Designing a minibinder against a bacterial YlxR protein

The target is a YlxR domain-containing protein from bacteria. Its binding site spans strands, loops and helices, and is rich in positively charged arginine and lysine.

Target sequence: MTPNHVPIRTCLGCGQRRPQGELMRITIKDGVPVADTHVRFQGRGAYLCPSRNCVTLLRKKRGRLAHALRSALPRDAEEGFLRRLTPVTGNEVED

Starting minibinder, 88 residues: NAAEARKERQLARYMSMFWRLSDRIERRIKRLGDPEKADRVEDLIDFTGMRLFDFVEKVDPKVSDAELERRVRRRLRRFKRRVRRALQ

Predicted starting complex, target first:
């Protein structure tokens, strides 16, 4: 049997540790932050609970997303991305 | 403002220091090929990064640069010990 284990990651908003599949994933594609919950892109991921509260908490911590992604992402680009981010609960089947 | 600029430089300095350390650790773990150990170490990296960011952001501006560096280095030594334990 192939072992089944799920990585644990830390939400950048509230700091709660949860299985990776229960969190939204954010990564950098071509210099631009993107939501990547289904892990379509390789690279450094940042994780966040799929809730408006945790998006709000992260927005209050200017620069935290950029640092988690190990990226020189400008503060305006970080803020703009987080403002537009919609928490996804359950299946968002059409990308 | 000068105080905000100083804080931004402090964050950039110490988060970059942590990045370089974490990148080296991650390259070693990839070579090991042990997913459970890799997972535990990635968990430690994420958690430590979040706490380090908060620590540097919240430190009293009256704390000297030399004292802040000493405190950050202590945290990084503790982090390295935890990584070693996770790899055992």
């Amino acid at each position: 049997m192939t072992p089944n284990h799920v990585p644990i990651r830390t939400c950048l908003g509230c700091g709660q540790r949860r299985p990776q599949g229960e969190l939204m994933r954010i990564t950098i594609k071509d210099g631009v932050p993107v939501a990547d919950t289904h892990v379509r892109f390789q690279g450094r991921g940042a994780y966040l609970c799929p809730s408006r509260n945790c998006v709000t908490l992260l927005r209050k911590k200017r620069g935290r997303l950029a640092h988690a992604l190990r990226s020189a992402l400008p503060r305006d680009a970080e803020e703009g991305f987080l403002r537009r981010l919609t928490p996804v609960t359950g299946n968002e089947v059409e990308d | 403002n000068a105080a905000e600029a100083r804080k931004e430089r402090q964050l950039a300095r110490y988060m970059s220091m942590f990045w370089r350390l974490s990148d080296r650790i991650e390259r070693r773990i990839k070579r090991l090929g042990d997913p459970e150990k890799a997972d535990r170490v990635e968990d430690l990296i994420d958690f430590t990064g979040m706490r380090l960011f908060d620590f540097v952001e919240k430190v009293d501006p009256k704390v000297s640069d030399a004292e802040l560096e000493r405190r950050v280095r202590r945290r990084l030594r503790r982090f390295k010990r935890r990584v070693r334990r996770a790899l055992q």

The binder's first helix lies against target H67 and R70, while its second runs from target P7 and R17 across to K61 and R64. Every structure and outcome here is a model's informed guess, and none has been measured. Each trial makes one or more substitutions in the current lead, the best design up to that point.

What does M50V do in the binder's second helix? Prediction: the design is far more likely to bind and becomes the current lead. Methionine rests against target L12, G15 and R64. Valine meets target T10 and makes a backbone hydrogen bond with R64, while binder D46 gains contacts with target R9 and T10. The shorter side chain may let the helix settle closer to that strand.

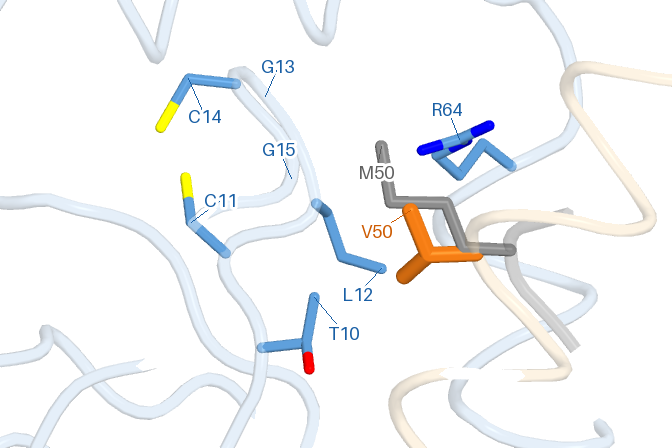
M50V near target T10, L12, G15 and R64, with the old side chain gray, the new one orange and target residues blue. Throughout, dashed lines are the polar contacts of just the one model drawn; the text goes by what most predictions agree on, which may be fewer bonds.

How does D39E fare, earlier in the same helix? Prediction: binding is less likely. The longer acid reaches target P7 and forms a salt bridge with R9, but gives up aspartate's hydrogen bond to target H5. That bond may be worth more than the added charge pair.

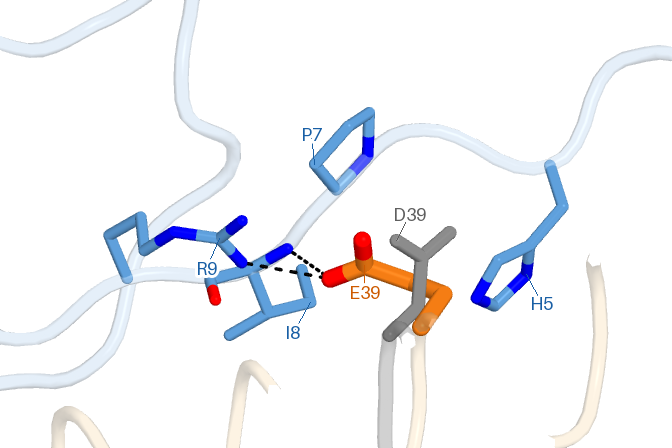
D39E beside target H5, P7 and R9.

What about V50Q+D54Y, both in the second helix? Prediction: this design is far less likely to bind. Glutamine hydrogen bonds to the backbone of target T10, but tyrosine only grazes target R64, where aspartate pairs with both K61 and R64. Lost charge attraction and extra length at position 50 could each contribute.

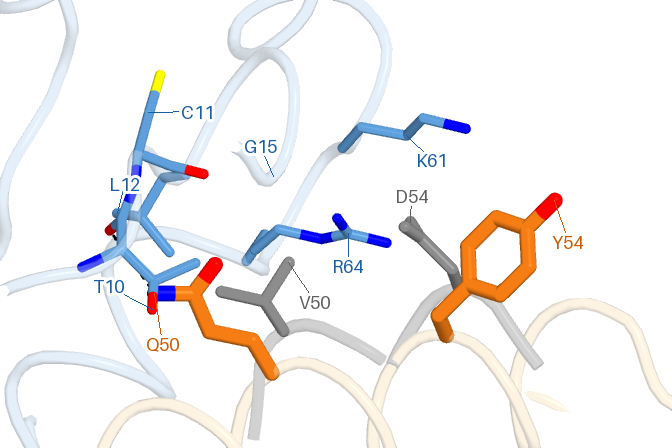
V50Q+D54Y with target T10, L12, K61 and R64.

What happens with serines in that helix, D43S+D54S? Prediction: the chance of binding falls. S43 hydrogen bonds to target I8 and R9, and S54 to target R64, but the aspartates' salt bridges to target R17, K61 and R64 disappear. Neutral hydrogen bonds seem a poor exchange on so positive a surface.

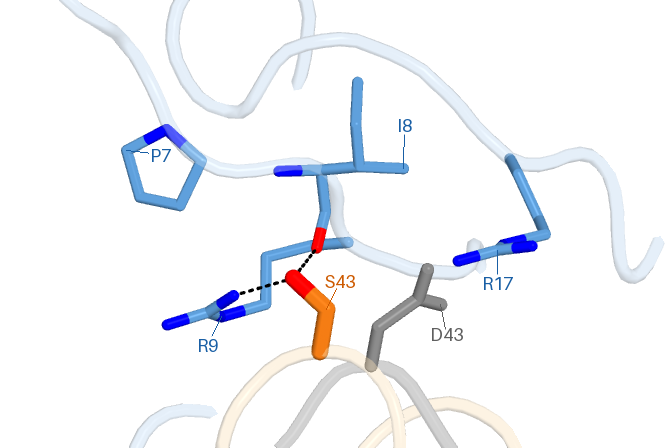
D43S among target I8, R9 and R17.

Does M15Y in the first helix make a difference? Prediction: the design is about as likely to bind, and the current lead keeps methionine. Tyrosine still touches target H67, adding a hydrogen bond to its backbone and contact with A68. Binder V50 loses its backbone bond with target R64, which may offset those gains.

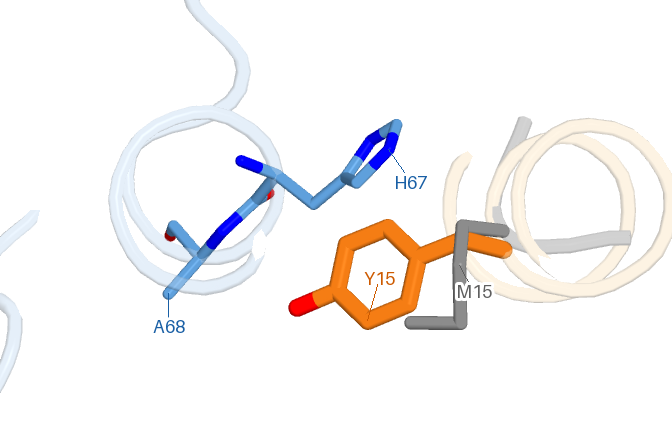
M15Y next to target H67 and A68.

How does the second helix take D43E+L44I+I45V? Prediction: it leaves the design less likely to bind. Glutamate keeps aspartate's contacts with target I8 and R17, and neither I44 nor V45 consistently reaches the target. Binder E42 switches from target R44 to R9, and binder F53 leaves target G63. These shifts offer no clear explanation.

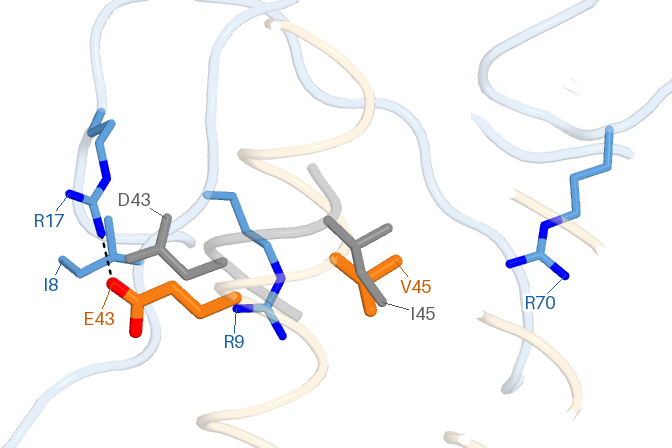
D43E+I45V with target I8, R9, R17 and R70.

What follows from E26K in the first helix? Prediction: binding becomes less likely. Glutamate forms salt bridges with target R44 and R70, whereas lysine puts a positive charge beside them. Binder E42 also loses its pairing with target R44. Repulsion in place of attraction is the probable cause.

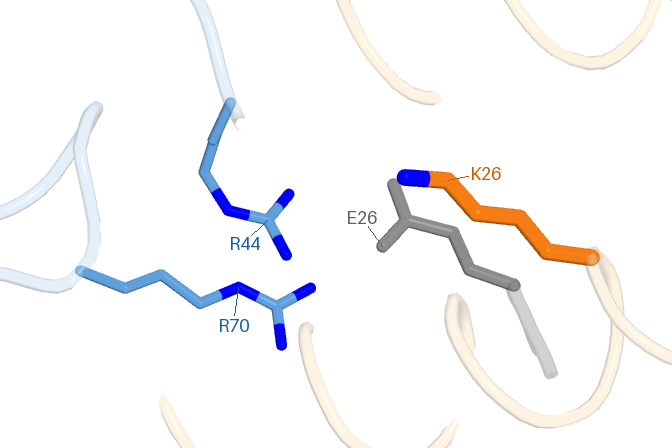
E26K beside target R44 and R70.

And F47T, in the second helix? Prediction: the variant is less likely to bind. Phenylalanine lies against target R17, while threonine instead hydrogen bonds to target T10. An aromatic ring offers arginine a broad surface, which a small polar group apparently cannot replace.

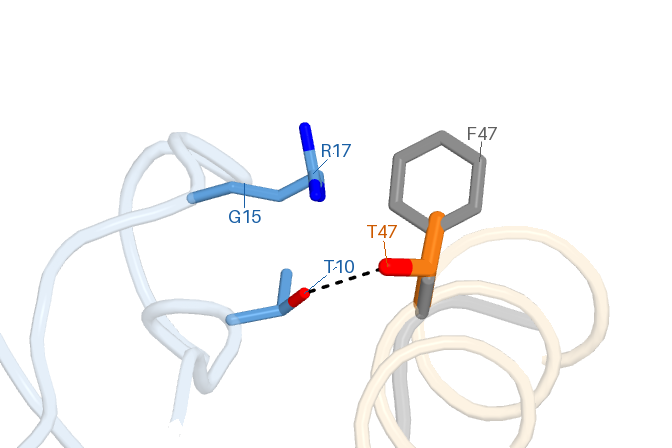
F47T near target T10, G15 and R17.

What is the effect of D43E+F53Y+R82Q? Prediction: the model rates binding less likely. In the second helix, E43 retains target I8 and R17, and Y53 retains target R64 and H67 but loses G63. Position 82, in the third helix, stays out of the interface. Salt bridges from binder E26 to target R70 and binder E42 to target R44 vanish, which may matter, though no single substitution can be blamed.

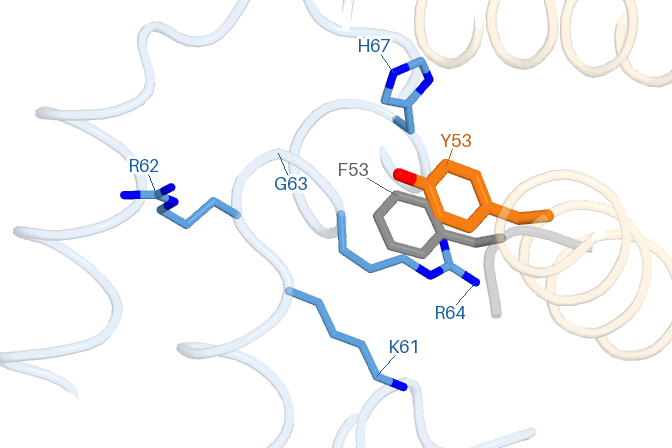
F53Y with target G63, R64 and H67.

What does D43Y do by itself? Prediction: binding is far less likely. Tyrosine touches target R17, but loses aspartate's salt bridge to it and the contact with target I8. Binder F47 also parts from target R17, and binder V50 from target T10. This suggests that the ring both removes a useful charge and disturbs its neighbours along the helix.

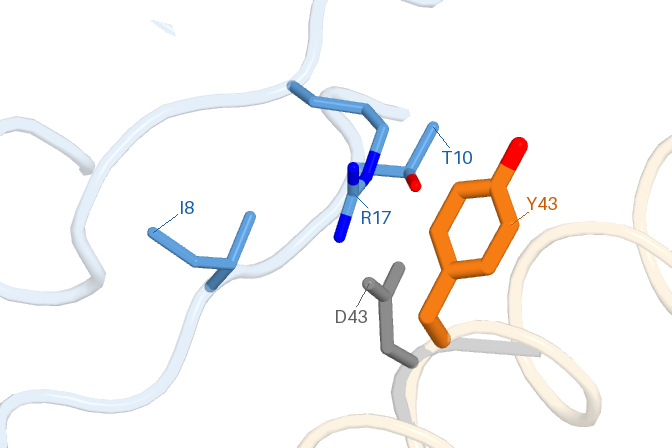
D43Y beside target I8, T10 and R17.

How about F53S? Prediction: the design is less likely to bind. Phenylalanine covers target G63, R64 and H67, while serine scarcely reaches R64. Binder D46 also loses its hold on target R9 and T10. New salt bridges appear elsewhere, but seemingly cannot make up for the missing packing.

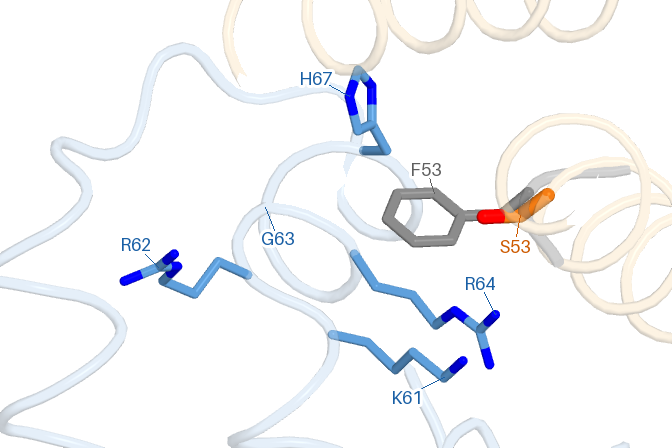
F53S near target G63, R64 and H67.

What comes of L11I+A12D+F47Y? Prediction: the design is more likely to bind, and all three substitutions enter the current lead. In the first helix, position 11 only brushes target H67 before and after. Alanine at 12 does little more, but aspartate rests against H67, hydrogen bonds to it and forms a salt bridge with target R75. Binder Y47 preserves the ring contact with target R17. A12D is the most plausible source of the gain, though it is not tested alone.

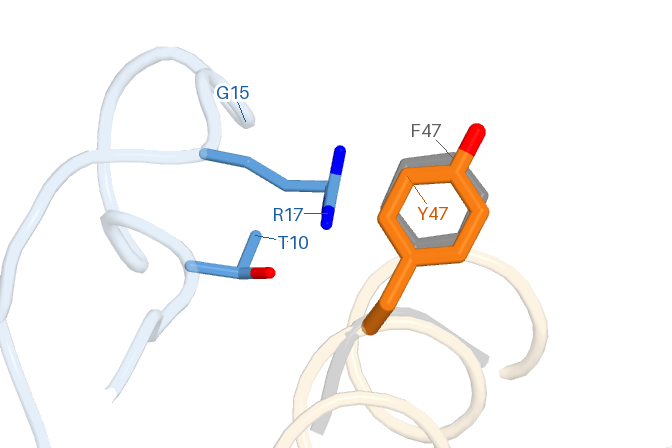
F47Y with target T10, G15 and R17.

Where does D12E+E26F take the first helix? Prediction: the likelihood of binding drops sharply. E12 makes only glancing contact with target H67, losing the hydrogen bond there and the salt bridge to target R75. F26 gives up the pairing with target R70 and finds no lasting partner. Length may matter at position 12 and charge at 26, but their effects are mixed here.

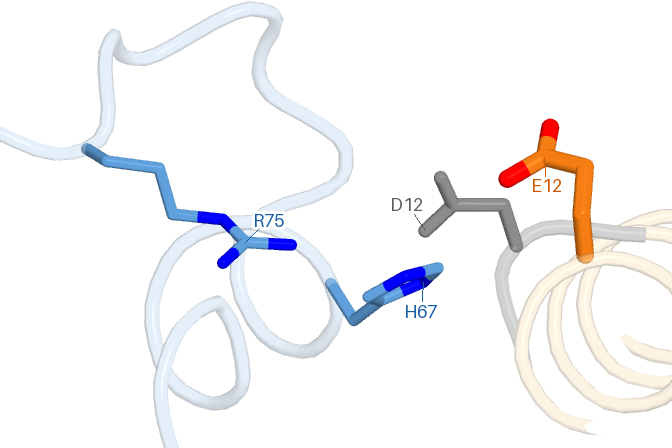
D12E beside target H67 and R75.

What about D39I+Y47G in the second helix? Prediction: this pair makes binding far less likely. Isoleucine keeps contact with target P7 but loses the hydrogen bond to H5, and glycine has no ring to lay against target R17. Binder D12 also loses its salt bridge to target R75. Glycine's flexibility may weaken the helix as well.

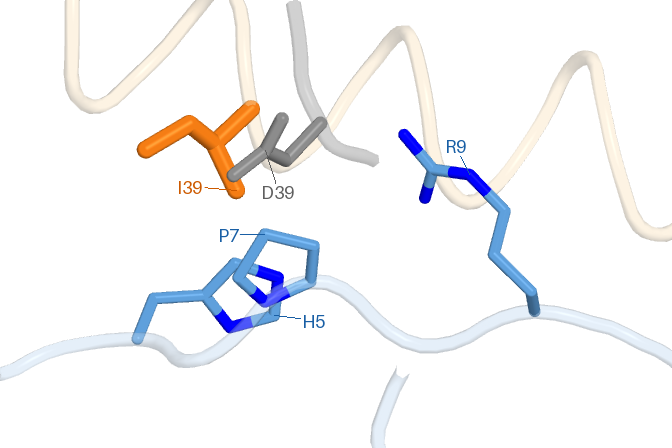
D39I near target H5, P7 and R9.

How does D43F+F53L+E57Y fare along that helix? Prediction: it is less likely to bind than the current lead. F43 still touches target I8 and R17, and Y57 target K61, but neither can form the original salt bridge. L53 keeps target R64 and trades K61 and G63 for H67. Nonpolar contact appears not to compensate for the lost charges.

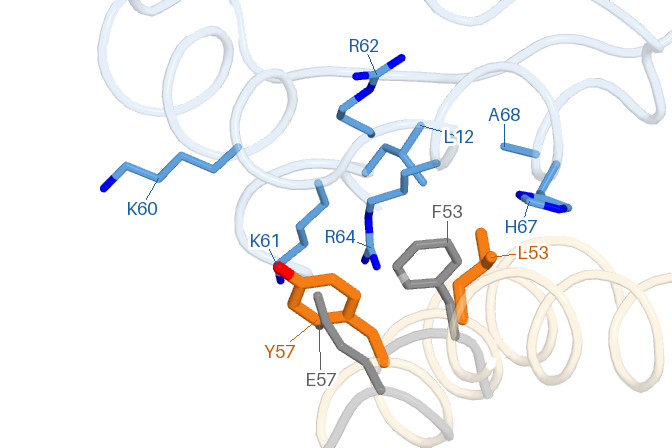
F53L+E57Y with target K61, R64 and H67.

What happens with D23S+E26Y+V50L? Prediction: binding is far less likely. The first helix's salt bridges to target R70 give way to a hydrogen bond from S23, with Y26 disengaged. Leucine spreads over target T10, L12, G15 and R64, yet loses valine's backbone bond with R64, and binder D46 loses its bond to the backbone of target T10. Both lost charge and added bulk may be responsible.

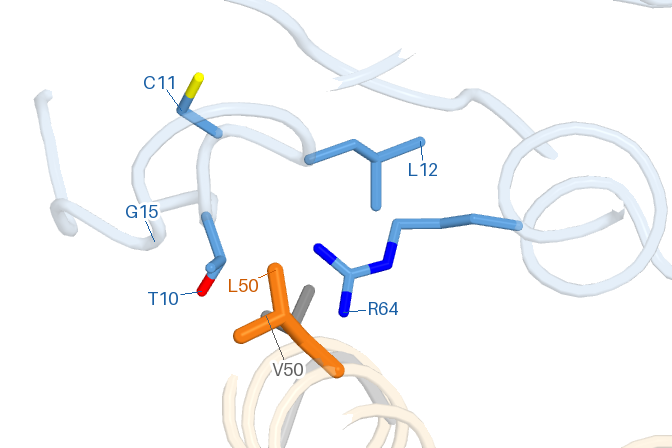
V50L among target T10, L12, G15 and R64.

What does W19Y+K62A do? Prediction: the design is more likely to bind and becomes the current lead. In the first helix, tryptophan touches target H67, R70 and S71 and hydrogen bonds to the H67 backbone. Tyrosine drops that bond and sits against target H67, A68 and R70. Binder D23 gains a salt bridge to target R44 and binder E42 one to target R9, while binder D46 loses contacts. Binder position 62 lies in a loop outside the interface. A smaller ring may fit better, or removing a lysine may ease repulsion from the positive target.

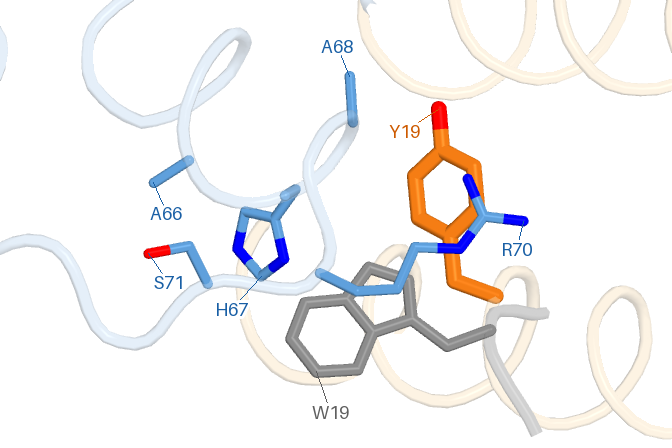
W19Y beside target H67, A68, R70 and S71.

The best design overall carries L11I+A12D+W19Y+F47Y+V50 in place of M50, together with K62A. By the model, it is far more likely to bind than the start, and its interface is predicted with confidence.

Final sequence: NAAEARKERQIDRYMSMFYRLSDRIERRIKRLGDPEKADRVEDLIDYTGVRLFDFVEKVDPAVSDAELERRVRRRLRRFKRRVRRALQ

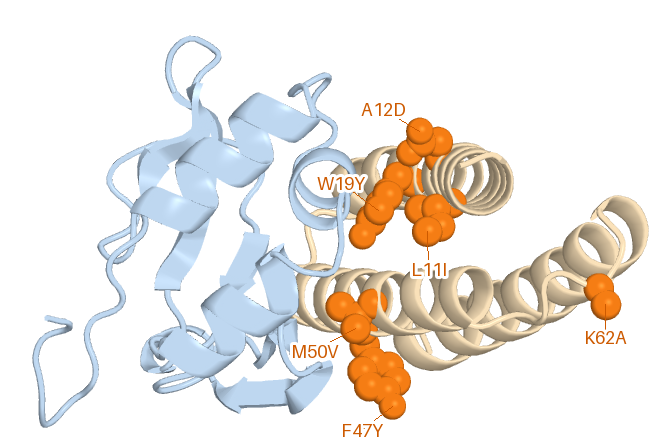
The final complex, with the target pale blue, the binder pale orange and side chains that differ from the start as orange spheres.

The predictions favor a binder that lines two helices with acids facing the target's positive residues. On the first helix, binder E8 and D12 meet target R75, and binder D23 and E26 meet target R44 and R70. On the second, binder D39 and E42 pair with target R9, binder D43 with target R17, and binder D54 and E57 with target K61. Reach seems to count too: aspartate beats glutamate at 39, and combined substitutions suggest the same at 12 and 43.

Between the acids, the model favors compact valine at binder position 50, against target T10 and L12, and aromatic rings at 19, 47 and 53, against target R70, R17 and R64 respectively. Position 15 accepts methionine or tyrosine beside target H67. The predictions argue against a positive charge at 26, neutral replacements for the interface acids, small residues at 47 or 53, and probably longer side chains at 50, even when they touch more of the target.